# Mutating a helical minibinder against a Pyrobaculum CRISPR-associated protein

The target is a CRISPR-associated protein from Pyrobaculum aerophilum, or possibly one domain of it.

Target sequence: MIQKEDVVSRAAAVARIAVNVEMAYDVIDELARMPEKYPELFARLSRLISKVARDVDKIINEKRLDAESDKILKNAYKRLSAWPKLLEDLFAELESKDEATRANMIRKFAALAVAPDTLTNKLNKILQG

Starting binder, 63 residues: EREREREREREREEVEKISSKMLSIIEEEMSSSSSSEDSFLLKVVKFAVLVMKDIALLLIVLV

Modelled complex:
């Protein structure tokens, strides 16, 4: 039954989104703790965000969402798709700085980018529920 | 069904409130910043918060 394959496909995409978002949080936490690893961690963050974007796009293209949900996912897709370039631009900016300035910028990014407990805890509860 | 929709609405409202608070903190930091490096950094951070908001909202509607 075609509907059965679609349900399994969406569930798999949602699970991958959840895992990749959690891993992105972990990367940002590691950036805060070990800013000197920024080249690898920014590359990893960019790849994770791109994977999330692809799975969101896959769900949109199933064309089984109501209008409100479709709007939410399309907005998310736009921002997710744009973010790797912004990270690349931030990475280039960081490369031009001395080590102390770069570390401070990375720590500020990590401290502000993840409101550490509230959105993470909310996302975890949504996924468990 | 009706209760699930009300819970999703409450969850979306909570996500909006959290996101607004985070954005307000970032905007206060932008106002106090005098460097162009900080300004660009805070723009990327603001974008990151909006991405996290969008992800939370999409998970609420998909789960």
């Amino acid at each position: 039954m075609i509907q059965k394959e679609d349900v399994v496909s969406r569930a798999a995409a949602v699970a991958r989104i959840a895992v990749n978002v959690e891993m992105a949080y972990d990367v940002i936490d590691e950036l805060a703790r070990m800013p000197e690893k920024y080249p690898e961690l920014f590359a990893r963050l960019s790849r994770l965000i791109s994977k999330v974007a692809r799975d969101v796009d896959k769900i949109i293209n199933e064309k089984r969402l109501d209008a409100e949900s479709d709007k939410i996912l399309k907005n998310a897709y736009k921002r997710l798709s744009a973010w790797p370039k912004l990270l690349e631009d931030l990475f280039a900016e960081l490369e031009s700085k001395d080590e102390a300035t770069r570390a401070n910028m990375i720590r500020k990014f990590a401290a502000l980018a993840v409101a550490p407990d509230t959105l993470t805890n909310k996302l975890n509860k949504i996924l468990q529920g | 069904e009706r209760e699930r929709e009300r819970e999703r609405e409450r969850e979306r409202e909570e996500v909006e409130k959290i996101s607004s608070k985070m954005l307000s903190i970032i905007e206060e930091e932008m106002s106090s910043s005098s460097s162009s490096e900080d300004s660009f950094l805070l723009k990327v951070v603001k974008f990151a918060v909006l991405v996290m908001k969008d992800i939370a909202l999409l998970l609420i509607v998909l789960v």

The site is mostly helical, with hydrophobic target residues such as Leu73, Trp83, Leu90 and Phe109 among charged ones such as Arg79, Lys108 and Lys122. The binder meets it with two helices.

Every structure and outcome here comes from computation, and no affinity has been measured. Mutations are always in the binder, and each variant is made from and compared with the incumbent, the best design so far.

## 1. M22W+F47D

Met22, in binder helix 1, touches target Leu119, while Phe47, in helix 2, lies against target Arg79, Ala82, Trp83 and Leu86. With M22W+F47D, predicted affinity decreases. Trp22 hydrogen-bonds to the backbone of target Leu112 and spreads over Ala113 to Pro116, and Asp47 forms a salt bridge with Arg79 but loses Ala82. The added contacts do not explain the decline, and neither mutation can be singled out.

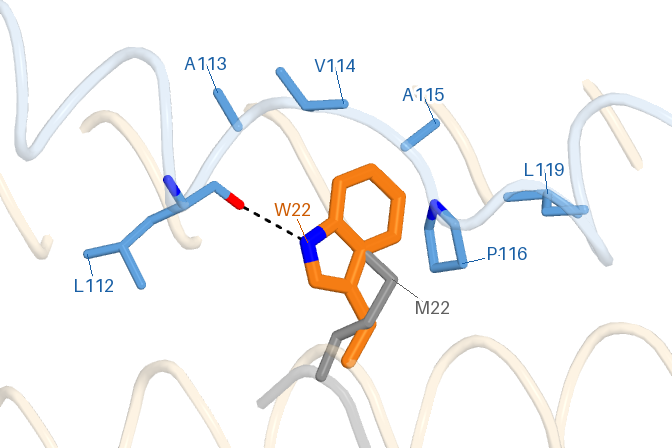
M22W beside target Leu112 to Pro116 and Leu119, with the old side chain gray, the new one orange and target residues blue. Here and below, any dashes link polar atoms that lie close in one sampled model; the text counts only contacts that most of the models share.

## 2. V44I

Binder Val44, in helix 2, rests on target Leu90 and Phe109. V44I is predicted to leave the interaction about as it was, so the incumbent stays. Ile44 keeps Phe109 and trades Leu90 for Trp83 and Leu86. The extra carbon seems to redistribute the packing without improving it.

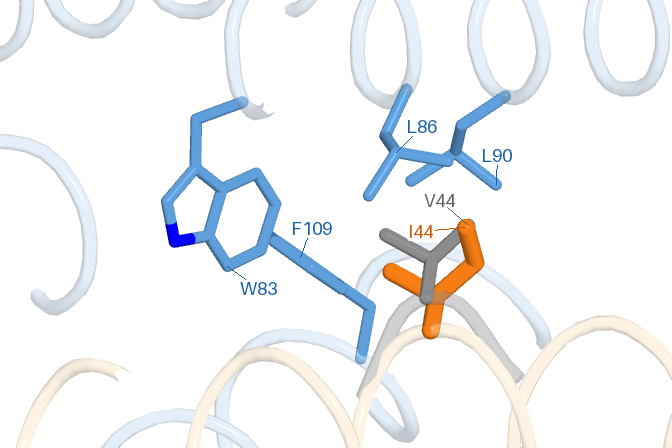
V44I with target Trp83, Leu86, Leu90 and Phe109.

## 3. V51E

Here V51E is examined, replacing a helix 2 valine that sits against target Arg79, Leu80 and Trp83. Predicted binding is greatly diminished, and no reliable complex emerges. Although Arg79 is close, burying a carboxylate beside leucine and tryptophan probably costs more than a salt bridge could repay.

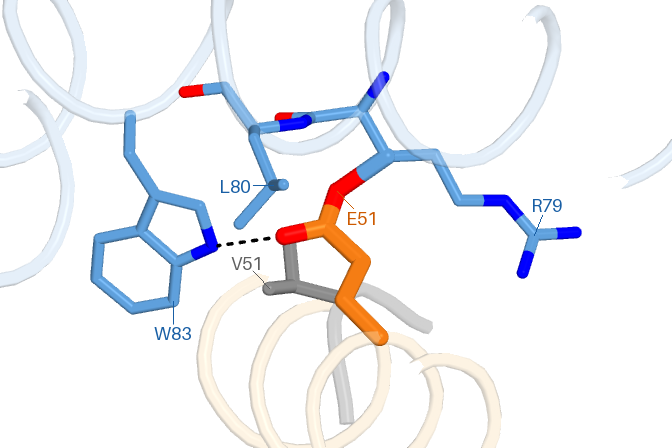
V51E with target Arg79, Leu80 and Trp83.

## 4. F47L+L59A

Binder Phe47 covers the target patch around Trp83, and Leu59, late in helix 2, touches target Leu127. Together, F47L+L59A disfavors binding in the model. Leu47 keeps Arg79, Trp83 and Leu86 but loses Ala82, and Ala59 meets Ile126 instead of Leu127. Reduced hydrophobic coverage may be responsible, though the share of each mutation is unknown.

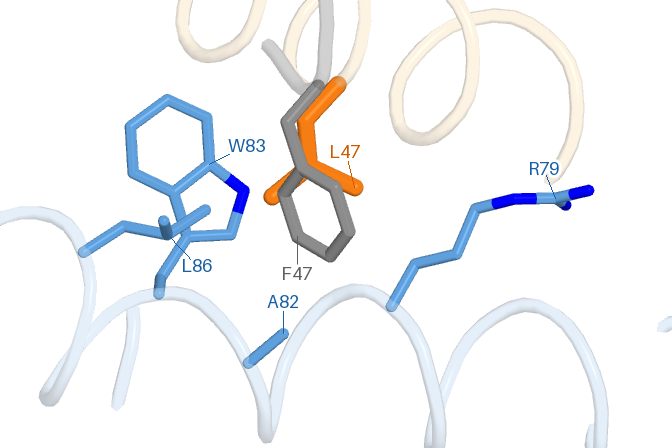
F47L with target Arg79, Ala82, Trp83 and Leu86.

## 5. L58F

Binder Leu58, in helix 2, leans on target Leu73. Here L58F sharply lowers predicted binding. The binder can no longer be placed with confidence, which suggests that this aliphatic part of the target lacks room for a rigid aromatic ring.

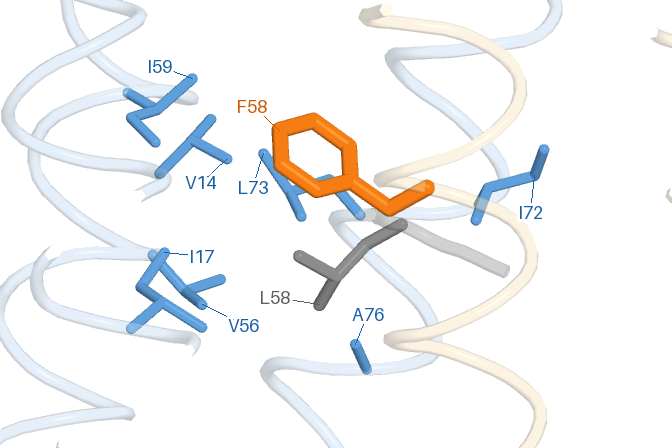
L58F among target Val14, Ile17, Val56, Ile59 and Leu73.

## 6. E11K+A56I

Glu11, in binder helix 1, lies against target Lys122, and Ala56, in helix 2, against target Leu123. Should E11K+A56I be made, recognition is expected to deteriorate severely. The bound arrangement becomes uncertain. Lys11 could repel Lys122, Ile56 could crowd Leu123, or both.

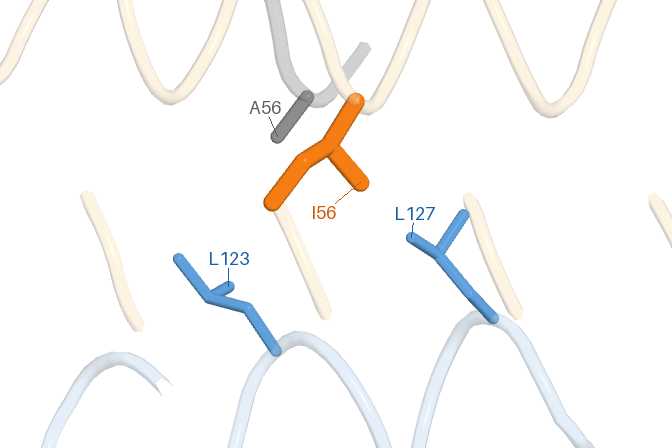
A56I with target Leu123 and Leu127.

## 7. V15Q+L50D

Binder Val15, in helix 1, touches target Lys122, and Leu50, in helix 2, runs alongside target Arg79. With V15Q+L50D, affinity will probably fall a long way. No dependable binding mode is found. Both mutations make a greasy side chain polar, perhaps removing cover from the aliphatic stems of those basic residues.

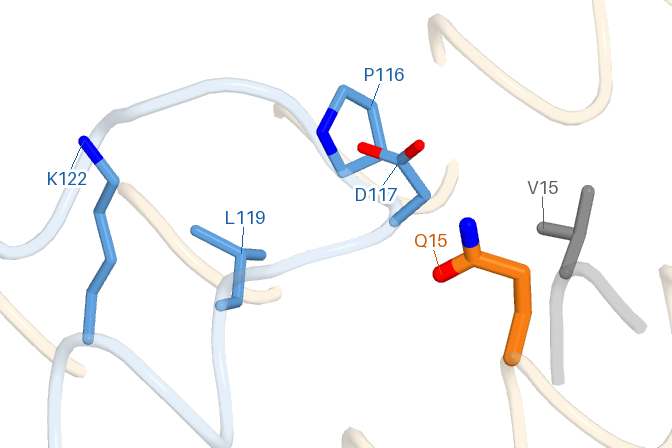
V15Q near target Pro116, Asp117, Leu119 and Lys122.

## 8. L62V

Leu62, at the end of binder helix 2, nestles among target Val14, Ile59 and Leu73. L62V weakens the modelled interaction. Val62 keeps Val14 and Leu73 and meets Arg10, but loses Ile59, and the salt bridge from binder Arg12 to target Glu68 also goes. Valine appears too short for this pocket.

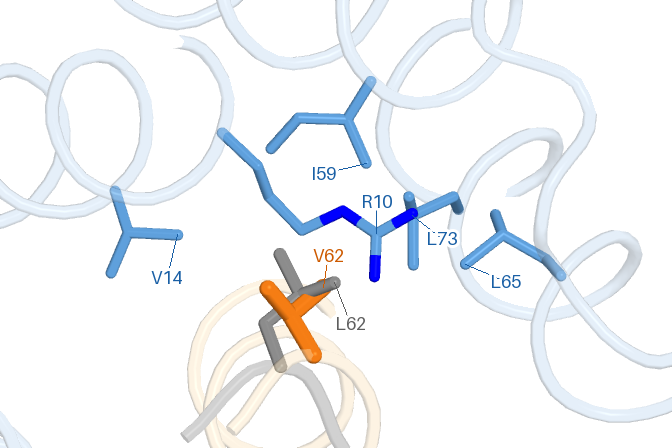
L62V with target Arg10, Val14, Ile59 and Leu73.

## 9. V45A+L50Y+L58Y

This variant alters three helix 2 residues: Val45, against target Phe109 and Leu112; Leu50, against target Arg79; and Leu58, against target Leu73. Predicted binding is heavily diminished, with no trustworthy structure to inspect. A ring at position 58 is a plausible culprit, given L58F, but the other mutations may contribute.

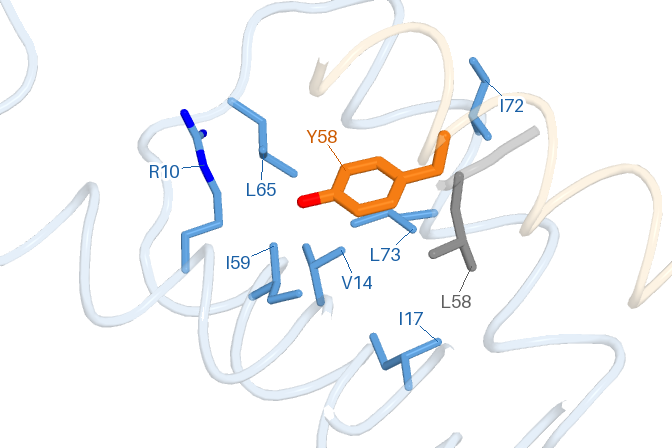
L58Y among target Val14, Ile17, Ile59, Ile72 and Leu73.

## 10. I55V

Binder Ile55, in helix 2, contacts target Val21. I55V favors binding in the model and becomes the incumbent. Val55 retains Val21, while binder Ile18 and Met52 gain target Pro116, and binder Glu14 moves from target Lys122 to Thr118, giving up a salt bridge. Removing a methyl group may let the helices settle differently, since the local contact alone does not explain the gain.

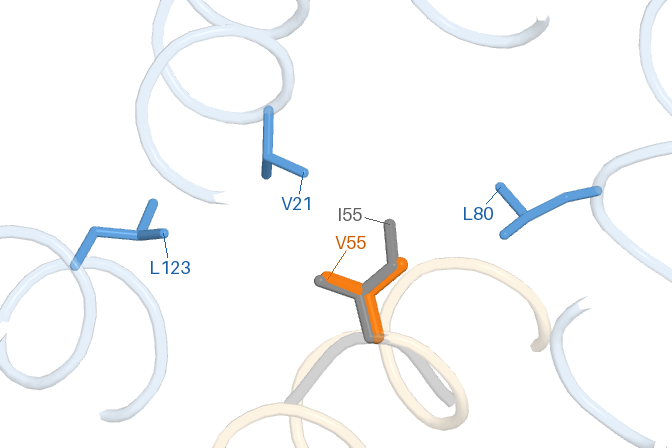
I55V with target Val21, Leu80 and Leu123.

## 11. E14T+L59W+V61H

In the new incumbent, Glu14 touches target Thr118, Leu59 touches target Ile126, and Val61 touches target Ser69. Here E14T+L59W+V61H lowers predicted binding drastically. The model settles on no convincing complex. Two bulky rings near the end of helix 2 may be hard to accommodate, but the cause is not isolated.

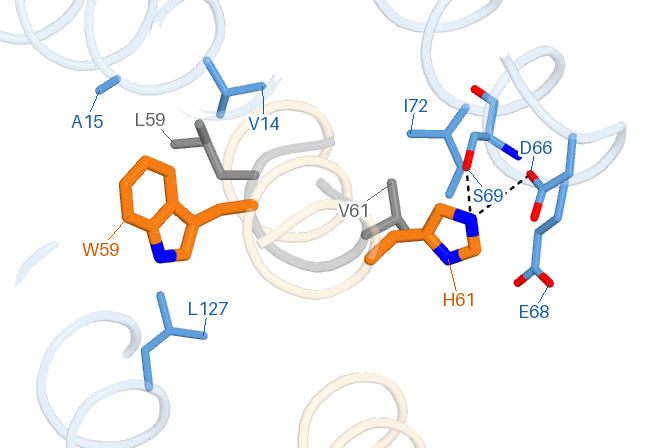
L59W and V61H near target Val14, Glu68, Ser69, Ile72 and Leu127.

## 12. E11I+L41M+I60V

Binder Glu11 now forms a salt bridge with target Lys122, which binder Ile60 only grazes. Leu41, early in helix 2, sits among target Leu90, Met105, Lys108 and Phe109. Should E11I+L41M+I60V be made, predicted recognition deteriorates steeply. The binder's placement becomes unreliable. Losing the charge pair or leucine's branched shape could each matter.

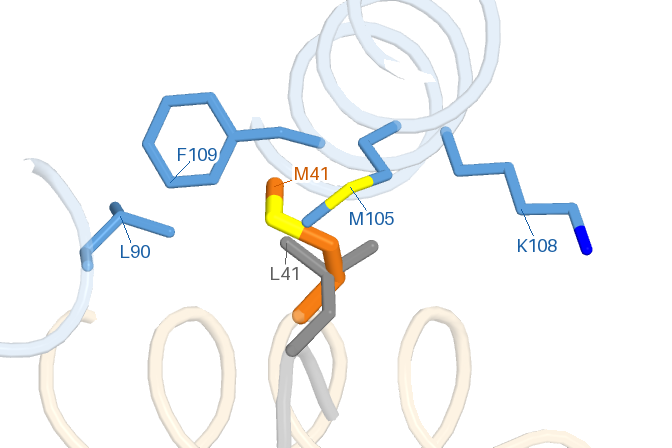
L41M with target Leu90, Met105, Lys108 and Phe109.

## 13. F47E+A48G+V63Q

Binder Phe47 still covers target Arg79, Ala82, Trp83 and Leu86; Ala48 touches target Trp83; and the terminal Val63 touches target Ile126. With F47E+A48G+V63Q, predicted affinity increases, and all three are carried forward. Glu47 forms a salt bridge with Arg79 while keeping Leu86, and Gly48 and Gln63 only brush their old partners.

Glutamate may suit a position between charged and greasy surfaces. Asp47 made the same bridge in a poorer variant, however, so the gain cannot be assigned to that bridge or to any one mutation.

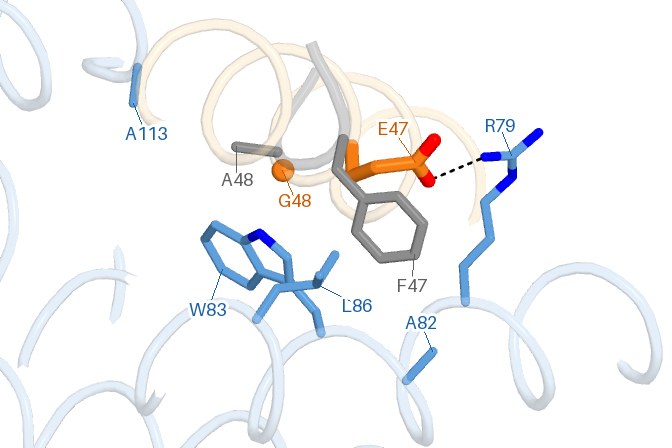
F47E and A48G with target Arg79, Ala82, Trp83, Leu86 and Ala113.

## 14. L41D

Binder Leu41 is surrounded by target Leu90, Met105 and Phe109. L41D greatly weakens the predicted interaction. Asp41 loses that cluster and makes only marginal contact with target Glu93. A short, charged side chain probably leaves the hydrophobic pocket unfilled, and a nearby acid offers no compensation.

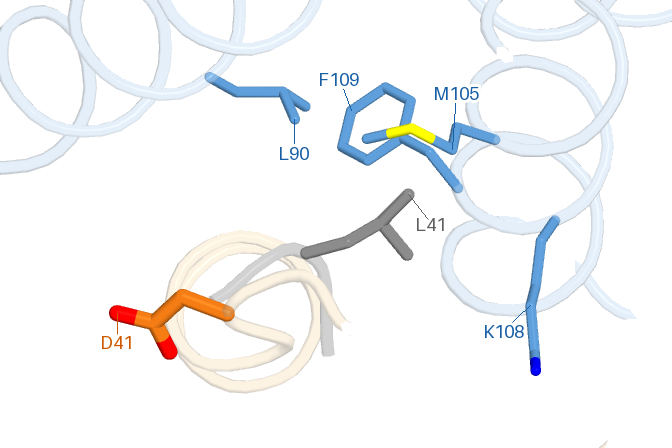
L41D with target Leu90, Met105, Lys108 and Phe109.

## 15. R12K

Here R12K is examined, at a helix 1 arginine that pairs with target Glu68. Computed binding is essentially unaffected, and the incumbent keeps Arg12. Lys12 makes the same salt bridge, so either positive side chain seems adequate.

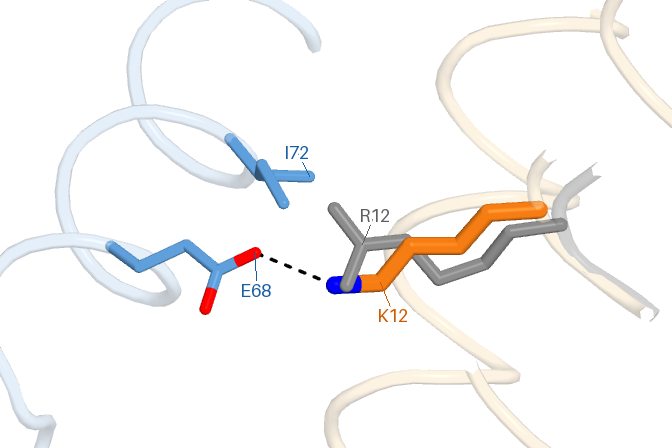
R12K with target Glu68 and Ile72.

## 16. E37S+V51M

Glu37, at the start of binder helix 2, forms a salt bridge with target Lys97, and Val51 contacts target Arg79, Leu80 and Trp83. E37S+V51M favors predicted binding and becomes the incumbent. Ser37 hydrogen-bonds to target Glu93 and Lys97, while Met51 keeps valine's partners and reaches target Ile49.

Serine may relieve repulsion from Glu93, and methionine may fill more of the hydrophobic space that glutamate suited so poorly. Their separate contributions are unknown.

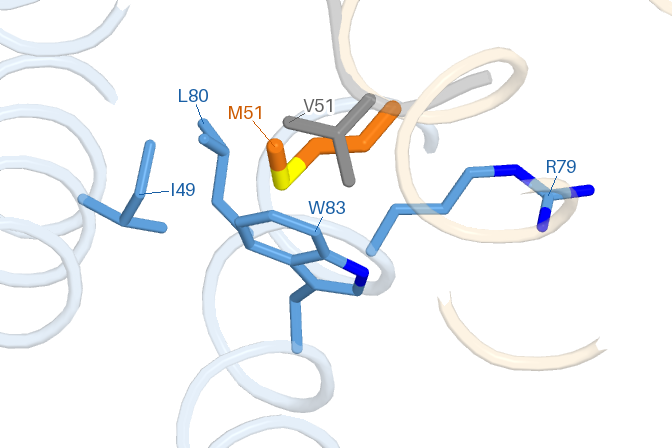
V51M with target Ile49, Arg79, Leu80 and Trp83.

## 17. V45L

Binder Val45 rests against target Phe109 and Leu112. Here V45L lowers predicted binding. Leu45 adds target Ala113, but binder Asp38 loses its salt bridge to target Lys108, and binder Glu29 loses its packing against that lysine. The longer side chain may nudge its neighbors out of place.

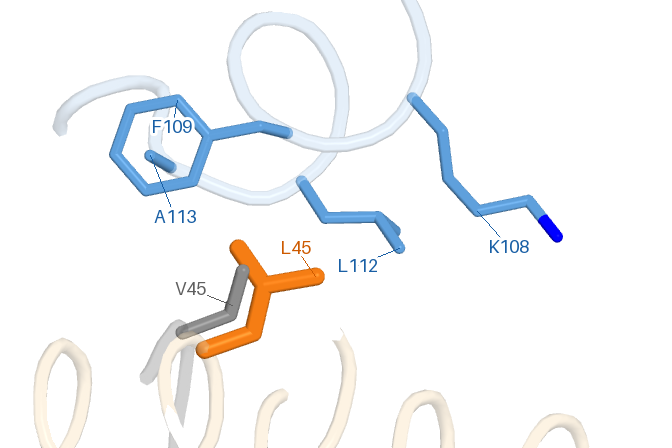
V45L with target Lys108, Phe109, Leu112 and Ala113.

## 18. E11W+G48I+M52V

Binder Glu11 pairs with target Lys122, Gly48 skims target Trp83, and Met52 lies on target Val21 and Tyr25. Should E11W+G48I+M52V be made, recognition is expected to deteriorate greatly. Trp11 gives up the salt bridge for target Ile126, Ile48 presses against Trp83, Phe109 and Ala113, and Val52 trades Val21 for Leu119. Bulk at position 48 may hold the helix away, though the other mutations also remove contacts.

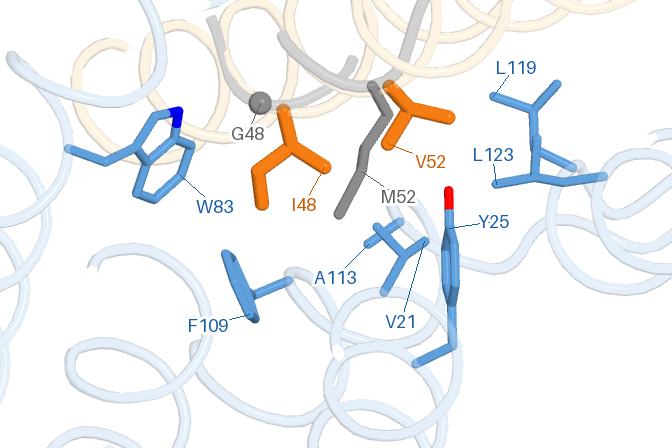
M52V and G48I with target Val21, Tyr25, Trp83, Phe109, Ala113 and Leu119.

## 19. E7Y+E14H+L41A

In binder helix 1, Glu7 forms a salt bridge with target Lys125 and Glu14 hydrogen-bonds to target Thr118. Binder Leu41 occupies its pocket of target Leu90, Met105 and Phe109. With E7Y+E14H+L41A, affinity will probably drop substantially. Tyr7 finds no lasting partner, His14 shifts to Lys122, and Ala41 retains only Met105. An underfilled pocket would agree with L41D, but the lost polar contacts may also count.

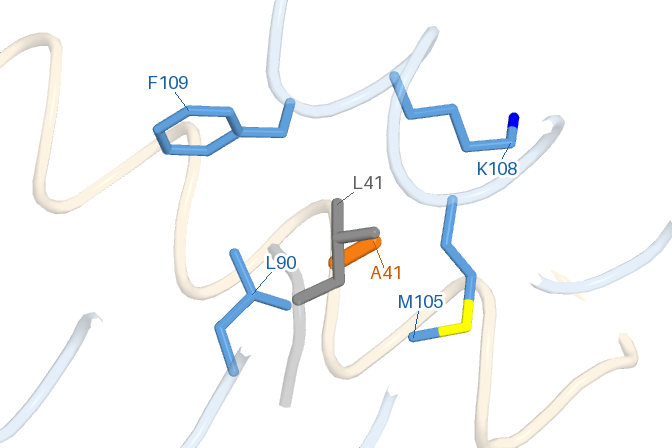
L41A with target Leu90, Met105, Lys108 and Phe109.

## The final design

Variant 16 is the best overall, carrying E37S+F47E+A48G+V51M+I55V+V63Q. It is predicted to bind far better than the starting design, and its interface is modelled with confidence.

Final binder sequence: EREREREREREREEVEKISSKMLSIIEEEMSSSSSSSDSFLLKVVKEGVLMMKDVALLLIVLQ

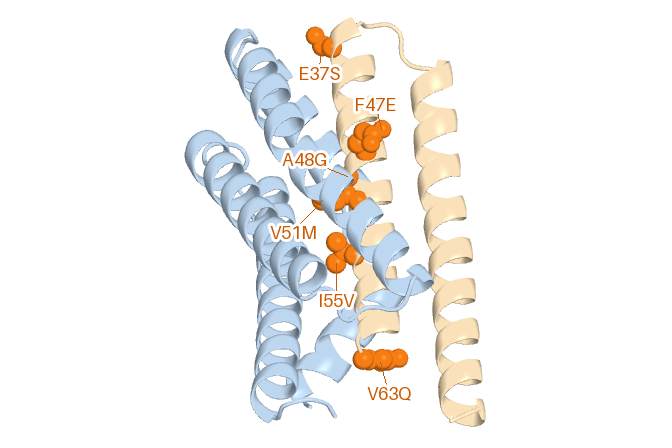
The final complex, with the target pale blue, the binder pale orange and side chains that differ from the start as orange spheres.

## What this target wants from a binder

The predictions favor a closely fitted, largely aliphatic face along binder helix 2. Leu41 fills the target pocket of Leu90, Met105 and Phe109, and Val44 and Val45 cover the surface beside it, with isoleucine tolerated at 44. Position 51 suits an uncharged, hydrophobic side chain against target Leu80 and Trp83, and valine is preferred to isoleucine at 55. Leu58 and Leu62 meet the target cluster around Leu73.

Around that face, the favored design has complementary polar groups: binder Glu7 and Glu11 for target Lys125 and Lys122, Glu29 and Asp38 for target Lys108, Glu47 and Asp54 for target Arg79, and arginine or lysine at 12 for target Glu68. Support for Ser37, Glu47, Met51, Gln63 and a small residue at 48 comes only from combined mutations.

The predictions disfavor acids at binder positions 41 and 51, aromatic rings at 58, shortening Leu62 and lengthening Val45. Every variant that replaces Glu11 also fares badly, though always alongside other mutations. Extra contacts are no guarantee, and side chains sized to the available space appear to matter more.